A nanobody against a bacterial thioredoxin family protein

The target is a thioredoxin family protein from bacteria. The site combines a short stretch of strand and loop with the C-terminal helix and tail, where charged side chains lie beside hydrophobic ones.

Target sequence: MDNKLKISTLEELEIILSSQKAVLLYFSTTSCNVGEALEPKIIALINSSFPKISFYSIDINFSPDIAAKFSAFVEPTILVFFEGKETIRKSRNISVFELQETIQRLYNLIFE

Starting nanobody: QVQLVESGGGLAKPGGSLRLSCVATGTLSRIVSMGWYRQAPGKDRELVAEIYSNGGARYADSVKGRFTISRDDAKNAVYLQMSDLKSEDTAVYYCNIFQLRDGGPVYRPIDYWGQGTRVTVSS

Predicted starting complex, target first:
Amino acid sequence: MDNKLKISTLEELEIILSSQKAVLLYFSTTSCNVGEALEPKIIALINSSFPKISFYSIDINFSPDIAAKFSAFVEPTILVFFEGKETIRKSRNISVFELQETIQRLYNLIFE
Amino acid sequence: QVQLVESGGGLAKPGGSLRLSCVATGTLSRIVSMGWYRQAPGKDRELVAEIYSNGGARYADSVKGRFTISRDDAKNAVYLQMSDLKSEDTAVYYCNIFQLRDGGPVYRPIDYWGQGTRVTVSS
Repeated sequence: MDNKLKISTLEELEIILSSQKAVLLYFSTTSCNVGEALEPKIIALINSSFPKISFYSIDINFSPDIAAKFSAFVEPTILVFFEGKETIRKSRNISVFELQETIQRLYNLIFE
Repeated sequence: QVQLVESGGGLAKPGGSLRLSCVATGTLSRIVSMGWYRQAPGKDRELVAEIYSNGGARYADSVKGRFTISRDDAKNAVYLQMSDLKSEDTAVYYCNIFQLRDGGPVYRPIDYWGQGTRVTVSS
């Protein structure tokens, strides 16, 4: 498994959010079957439709301080940041189609 | 708080034209897009046309080539020019403004909706 997409510390995350215009954070654990099934679909969505969004995953058990900072303990939770600001929040039963539609309208604004 | 006032609906014959207008008043944040949706009886609300802040527009397939969306930023207005009207265009048309409010540590994406204006296309 390529670990380049994982974030484990708040310091690392703050650098990413301050330096990258669009970031998607995927909060889950390896014990969450819904999170394991959904994550590849989200990566595929980003790669195919939103290549300017950077994807990162966060394991809630390994990084509870990150989860606490964003109140992201519900599995799975997706946060999308634009211009360093939390803009989209989806949890639990996440529709890939609804997420794609919400991201698309904001992506068009940010990246014109 | 934002209020949307629609006008221009009414009765048209097949092949006819109508122009819908929508003016936003109140405190506006960064506008992402302005648009028109419609809802026919017994159907879900559907996108008709949407225009983004950069001027790019998208249309439902059923209206491409017949409807044109435009905006007037000085008036905070969005327009839908409807031409070659068909009976299947009969619906209540809703104005939408999608804006991005800067809430400090967060952005809040917010949709505002008008009350709707009825368009009826019949012989």

All structures and outcomes here are computed, not measured. Residues are numbered sequentially along each chain, without an antibody numbering scheme. Each candidate is made from the best design so far, the parent.

In the starting model, the binder's CDR3 runs along the target's Glu83 to Thr87 and also reaches the helix at Arg105 and Leu106. CDR1 lies over the target's Leu109, while CDR2 meets its Arg105, Asn108 and Glu112.

The first candidate puts aspartate in place of both Tyr52 and Phe98 of the binder, and glutamine in place of Tyr107. Binding is expected to fall sharply relative to the parent. The first two rings rest against the target's Arg105, and Tyr107 lies across its Glu83, Lys85 and Thr87. The candidate cannot be placed reliably, so its contacts are unknown, but losing three aromatic surfaces is a plausible cause.

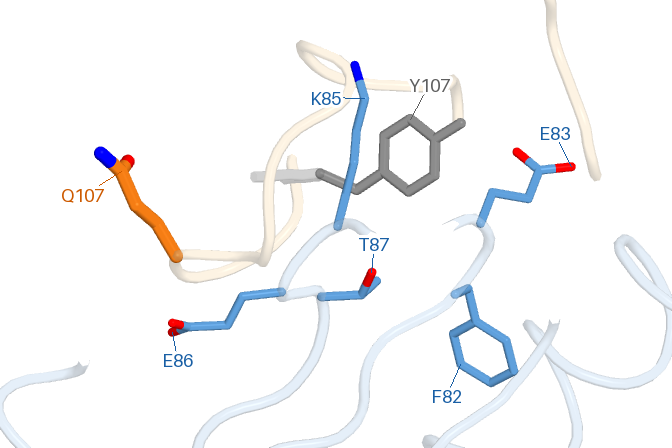
Glutamine in place of Tyr107, overlaid on the parent's pose near target Glu83, Lys85 and Thr87, with the old side chain gray, the new one orange and the target blue. Dashes in these pictures mark polar contacts in a single prediction; the text counts only contacts that most of the models share.

With leucine in place of Arg30 and arginine in place of both Leu100 and Tyr107, the binder is predicted to hold the target far less firmly. In the parent, Arg30 pairs with the target's Glu83 and Leu100 leans on its Leu106. No dependable pose emerges; the new arginines may be poor substitutes for uncharged packing surfaces.

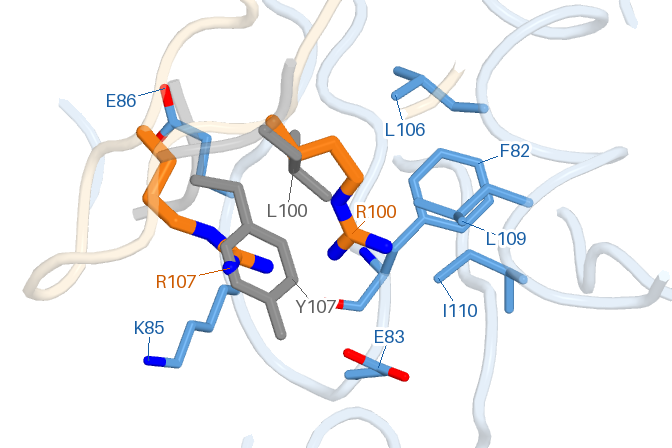
Arginines in place of Leu100 and Tyr107, overlaid on the parent's pose near target Glu83 and Leu106.

For asparagine in place of Arg30, threonine in place of Ser33 and methionine in place of Pro105, the computed verdict is strongly detrimental. Only Arg30 has substantial contacts to lose, with the target's Glu83 and Leu109, though removing proline might also loosen CDR3. The new pose is too uncertain to tell these explanations apart.

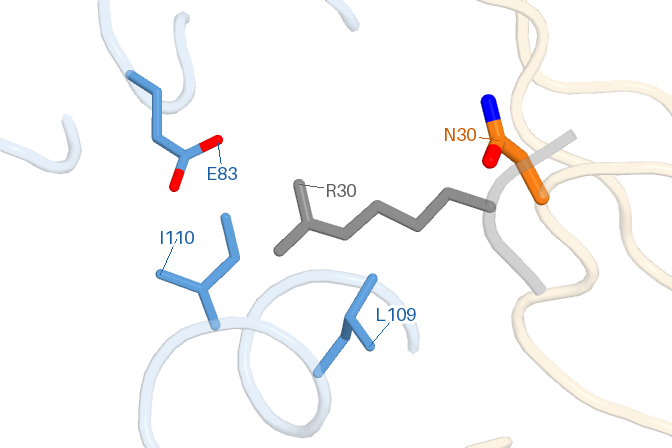
Asparagine in place of Arg30, near target Glu83, Leu109 and Ile110.

Once glutamate is in place of Ser33, leucine in place of Tyr52 and alanine in place of Phe98, binding is expected to drop steeply. Glutamate could in principle pair with the target's nearby Arg105, but there is no trustworthy pose to show it, and both rings that flanked that arginine are gone.

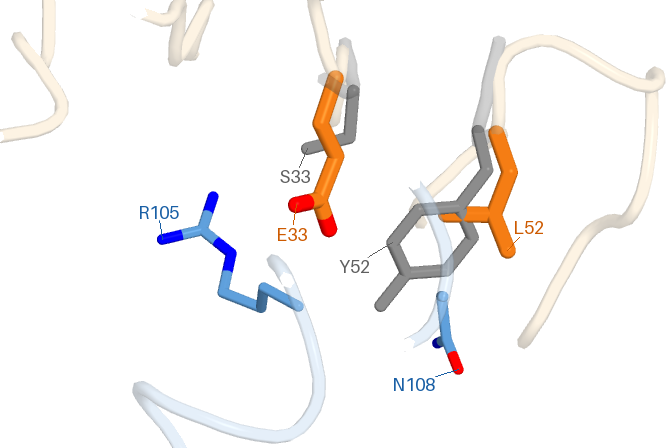
Leucine in place of Tyr52 and glutamate in place of Ser33, overlaid on the parent's pose near target Arg105 and Asn108.

With lysine in place of Ser33, methionine in place of Phe98 and leucine in place of Gly104, the modelled grip is much weaker. The pose is unresolved. Lysine may repel the target's Arg105, methionine lacks the flat face Phe98 offers it, and leucine may restrict the backbone that bonds to the target's Lys85.

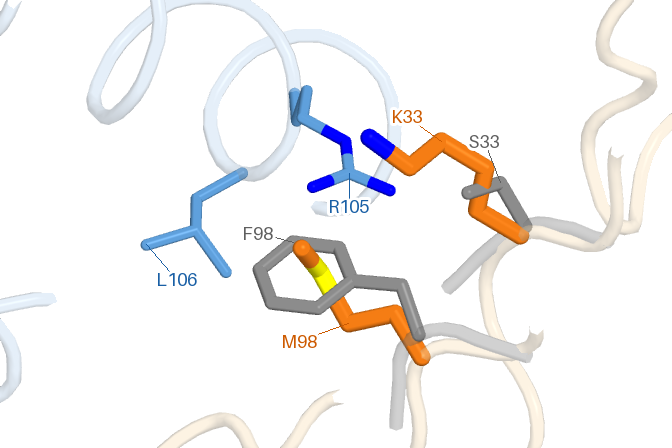
Methionine in place of Phe98 and lysine in place of Ser33, overlaid on the parent's pose near target Arg105 and Leu106.

Glycine in place of Arg30, glutamate in place of Asn54 and isoleucine in place of Val106 are together predicted to be very harmful. Isoleucine is a modest change beside the target's Glu86. The other edits remove a partner for its Glu83 and bring an acid toward its Glu112, so charge may be responsible, although no reliable pose confirms this.

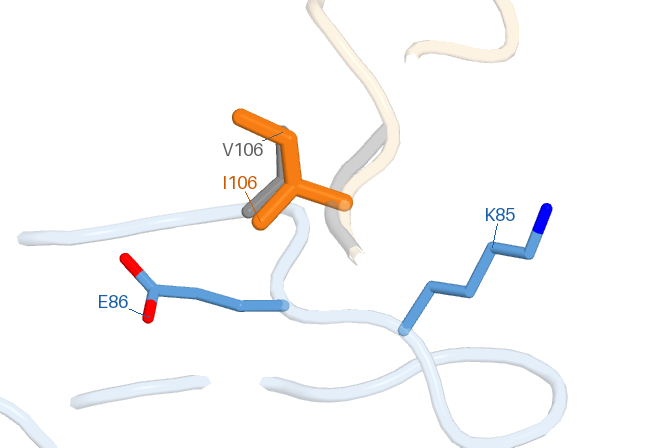
Isoleucine in place of Val106, near target Lys85 and Glu86.

Next come leucine in place of Phe98, methionine in place of Leu100 and threonine in place of Asp102, and expected binding decreases greatly. The two positions facing the target's Leu106 stay hydrophobic but change shape, and threonine cannot reproduce the salt bridge to its Lys85. With the placement uncertain, either could matter.

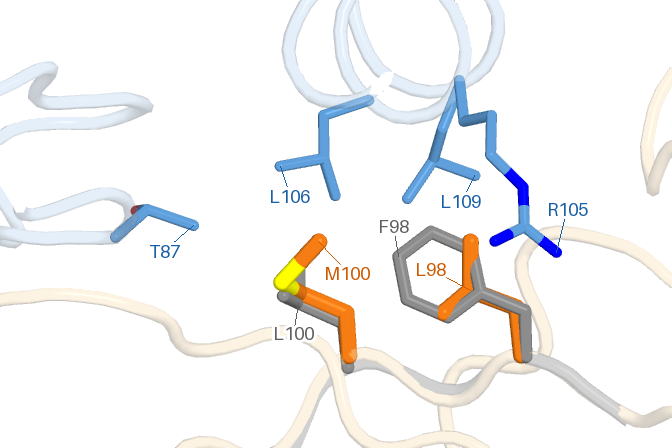
Methionine in place of Leu100 and leucine in place of Phe98, overlaid on the parent's pose near target Arg105 and Leu106.

With phenylalanine in place of Tyr52, tryptophan in place of Tyr107 and glutamate in place of Pro109, the predicted hold is far looser. Aromatic rings survive, but the tyrosine hydroxyls near the target's Asn108 and Glu83 do not, and a charge replaces the proline against its Thr87. No convincing complex forms in the model.

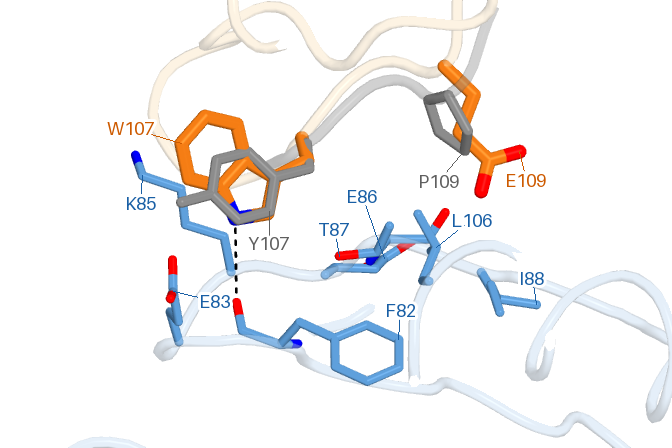
Tryptophan in place of Tyr107 and glutamate in place of Pro109, near target Glu83, Thr87 and Leu106.

For tryptophan in place of both Phe98 and Leu100, with tyrosine in place of Asp102, the predicted effect is severely detrimental. Two bulky rings may crowd the target's Leu106, and its Lys85 loses an acidic partner. This reading rests on the parent's contacts, since the candidate has no settled pose.

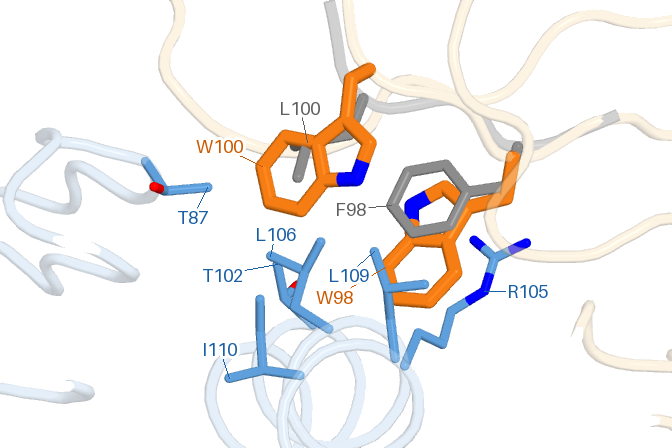
Tryptophans in place of Phe98 and Leu100, overlaid on the parent's pose near target Arg105, Leu106 and Leu109.

Once leucine is in place of Phe98, histidine in place of Tyr107 and asparagine in place of Asp111, binding is expected to fall far below the parent's. Two packing side chains shrink, and asparagine lacks the charge that paired Asp111 with the target's Arg105. The new contacts cannot be read, and the starting design remains the parent.

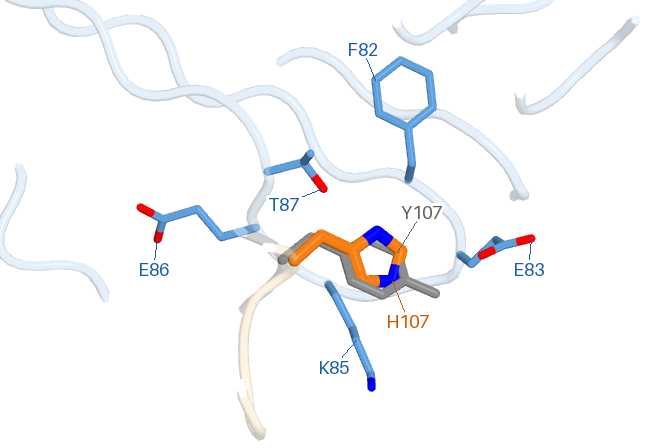
Histidine in place of Tyr107, near target Glu83, Lys85 and Thr87.

With arginine in place of Ile31, threonine in place of Val32 and alanine in place of Ser33, the binder is predicted to hold the target much more firmly. Ile31 only grazed the target's Leu109, whereas Arg31 lies against its Ile110 and takes over the salt bridge to its Glu83 from binder Arg30. Thr32 and Ala33 merely brush the target's Leu109, and Arg30 leaves it, but binder Phe98 now covers it, while binder Pro109 reaches the target's Leu106. The rearranged CDR1 may let CDR3 seat better, though no edit is isolated. All three are carried forward.

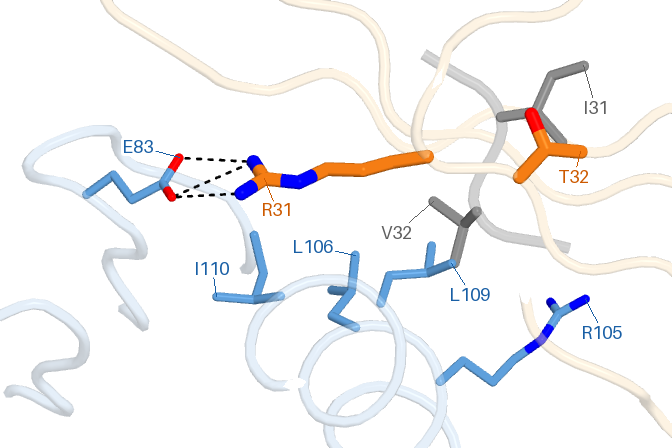
Arginine in place of Ile31 and threonine in place of Val32, near target Glu83, Leu109 and Ile110.

For glutamine in place of both Phe98 and Gly104, with aspartate in place of Pro105, the computed verdict is detrimental. Gln98 still meets the target's Arg105 but gives up its Leu106 and Leu109. The backbone bond to the target's Lys85 shifts from binder position 104 to Gly103, and Asp105 adds one to the target's Glu86. Since the strand stays engaged, lost hydrophobic packing seems the likelier cost.

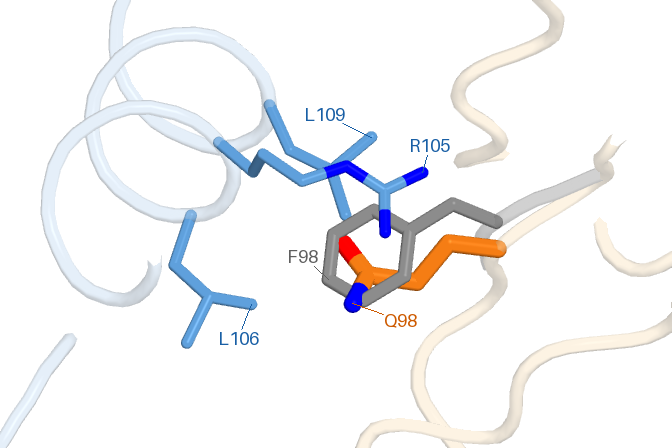
Glutamine in place of Phe98, near target Arg105, Leu106 and Leu109.

Given tryptophan in place of Leu100, glutamine in place of Asp102 and asparagine in place of Val106, binding is expected to decrease sharply. Tryptophan touches more than leucine did, reaching from the target's helix to its Phe82 and Thr87. Yet Gln102 and Asn106 let go of the target's Lys85 and Glu86, and binder Gly104 and Tyr107 lose their backbone bonds there. Extra packing apparently cannot repay a loosened strand.

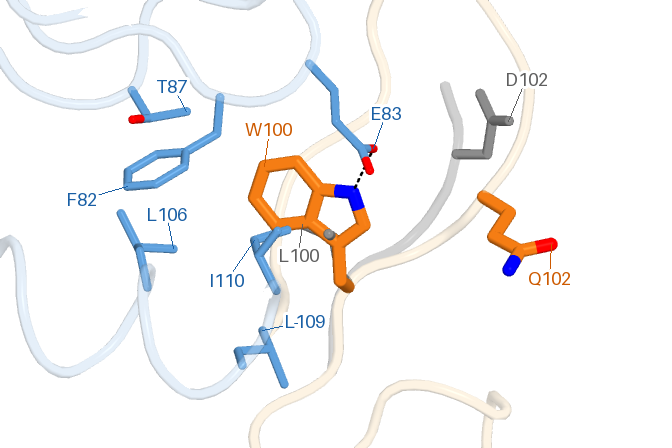
Tryptophan in place of Leu100 and glutamine in place of Asp102, with the parent overlaid on the new pose near target Phe82, Thr87 and Leu106.

With valine in place of Arg31, asparagine in place of Ala33 and threonine in place of Val106, the modelled hold is weaker. Val31 and Asn33 both rest on the target's Leu109, Thr106 stays on its Glu86, and binder Arg30 reclaims its Glu83. However, binder Glu50 and Arg58 lose their salt bridges to the target's Arg105 and Glu101, suggesting a less favorable seating on the helix.

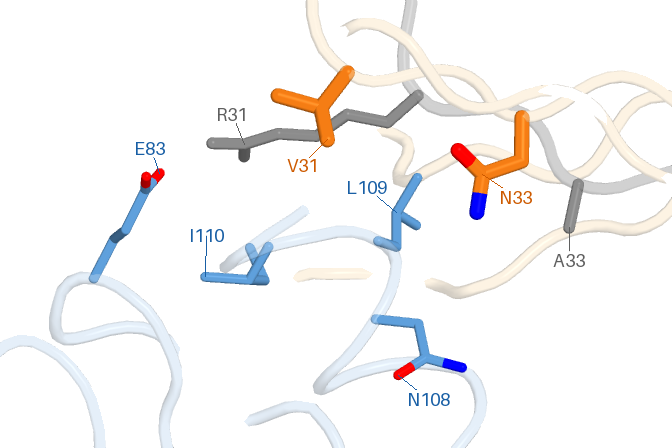
Valine in place of Arg31 and asparagine in place of Ala33, near target Glu83 and Leu109.

Alanine in place of Gly104, threonine in place of Val106 and arginine in place of Pro109 are predicted to be roughly neutral together. Ala104 loses the bond to the target's Lys85, and Thr106 remains against its Glu86. Arg109 keeps proline's contacts, adds the target's Thr102 and bonds to the backbone of its Thr87. Gain and loss may cancel, and the parent is kept.

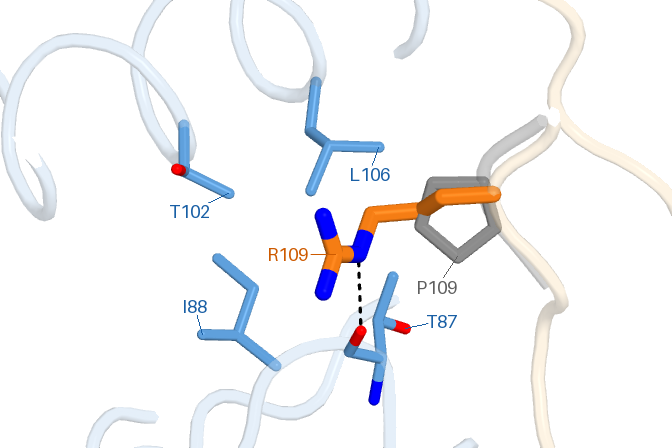
Arginine in place of Pro109, near target Thr87, Thr102 and Leu106.

Once aspartate is in place of Glu50, glutamate in place of Asp102 and phenylalanine in place of Tyr107, expected binding declines. The shorter Asp50 no longer reaches the target's Arg105, and the longer Glu102 loses the bridge to its Lys85. Phe107 packs as before but drops the hydrogen bond to the target's Glu83, and binder Tyr52 loses its bond to the target's Asn108. These polar contacts seem sensitive even to conservative edits.

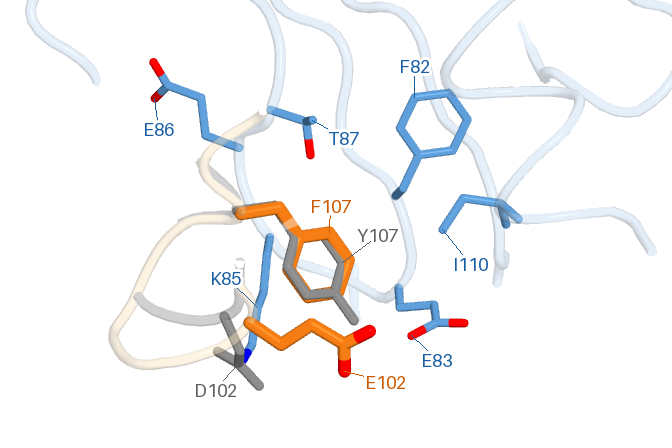
Phenylalanine in place of Tyr107 and glutamate in place of Asp102, near target Glu83 and Lys85.

With valine in place of Thr32, histidine in place of Arg58 and valine in place of the binder's Ile110, the predicted grip is firmer. Arg58 paired with the target's Glu101 but sat close to its Arg105; histidine bonds to its Glu112 instead, perhaps relieving repulsion. Binder Tyr52 trades its bond to the target's Asn108 for contact with Glu112, and binder Leu100 gains the target's Leu109. Neither valine makes much contact, although indirect effects remain possible. This candidate becomes the parent.

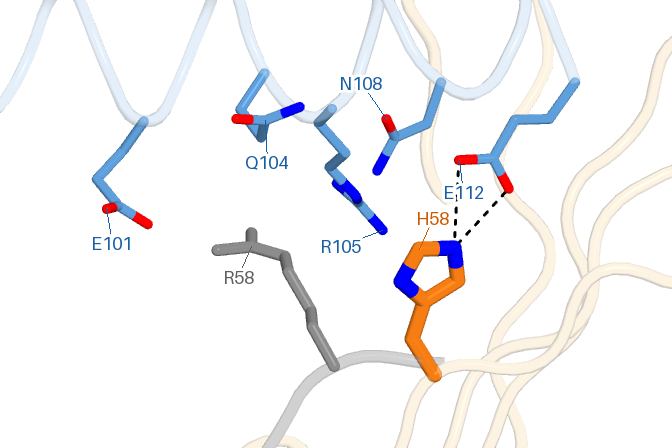
Histidine in place of Arg58, near target Glu101, Arg105 and Glu112.

For aspartate in place of Arg31, tyrosine in place of Phe98 and lysine in place of Tyr107, the computed verdict is strongly detrimental. Asp31 touches the target's Leu109 but cannot pair with its Glu83, and Tyr98 slips off its Leu106. Lys107 keeps the backbone bond to the target's Glu86 and contact with its Lys85, while abandoning its Phe82, Glu83 and Thr87. Losses on both halves of the site probably add up.

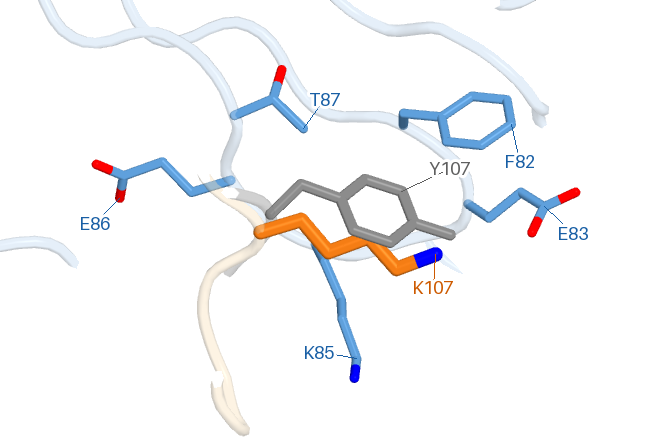
Lysine in place of Tyr107, near target Phe82, Glu83, Lys85 and Thr87.

With proline in place of Ser53, asparagine in place of Gly56 and leucine in place of Gly104, binding is expected to decrease. Pro53 and Asn56 make closer contact with the target's Leu109 and Glu112, respectively. In CDR3, however, Leu104 and Pro105 lose the backbone bonds to the target's Lys85 and Glu86, which together may outweigh the gains in CDR2.

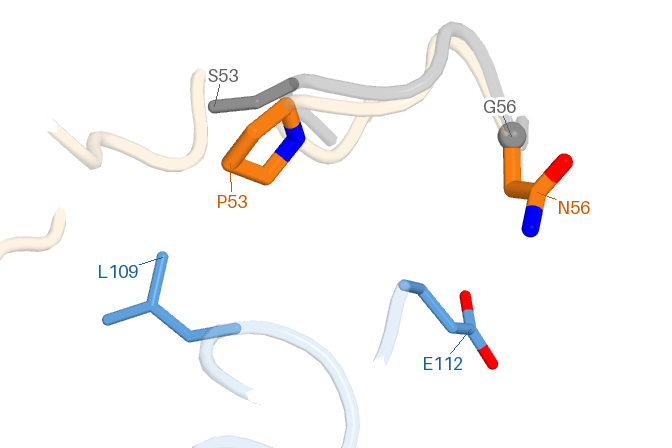
Proline in place of Ser53 and asparagine in place of Gly56, near target Leu109 and Glu112.

The best design overall is the seventeenth candidate, which has a confidently modelled interface and is predicted to bind far better than the start. It carries arginine in place of Ile31, alanine in place of Ser33, histidine in place of Arg58 and valine in place of Ile110, with position 32 back at its original valine.

Final sequence: QVQLVESGGGLAKPGGSLRLSCVATGTLSRRVAMGWYRQAPGKDRELVAEIYSNGGAHYADSVKGRFTISRDDAKNAVYLQMSDLKSEDTAVYYCNIFQLRDGGPVYRPVDYWGQGTRVTVSS

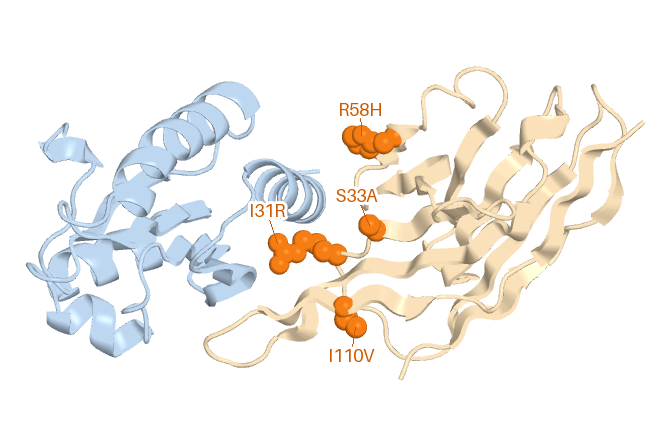
The whole final complex, with the target pale blue, the binder pale orange and side chains that differ from the start as orange spheres.

The predictions favor a binder that holds strand and helix together, although every candidate combines edits, so preferences at single positions are inferred. On the strand side, they favor binder Tyr107 for packing and hydrogen bonding, Arg31 to pair with the target's Glu83, Asp102 to pair with its Lys85, and a CDR3 backbone that bonds to its Lys85 and Glu86. On the helix, they favor hydrophobic Phe98 and Leu100 over the target's Leu106 and Leu109. The target's Arg105 is met by polar or acidic partners, binder Tyr37, Asn96 and Asp111, and its Glu112 by binder Tyr52, Asn54 and His58.

Binder positions 104, 106 and 109 show some tolerance, at least in one combination. The predictions argue against replacing Phe98 or Tyr107, changing the length or charge of Asp102, placing positive charge beside the target's Arg105, and adding bulk at the expense of the backbone bonds along the strand.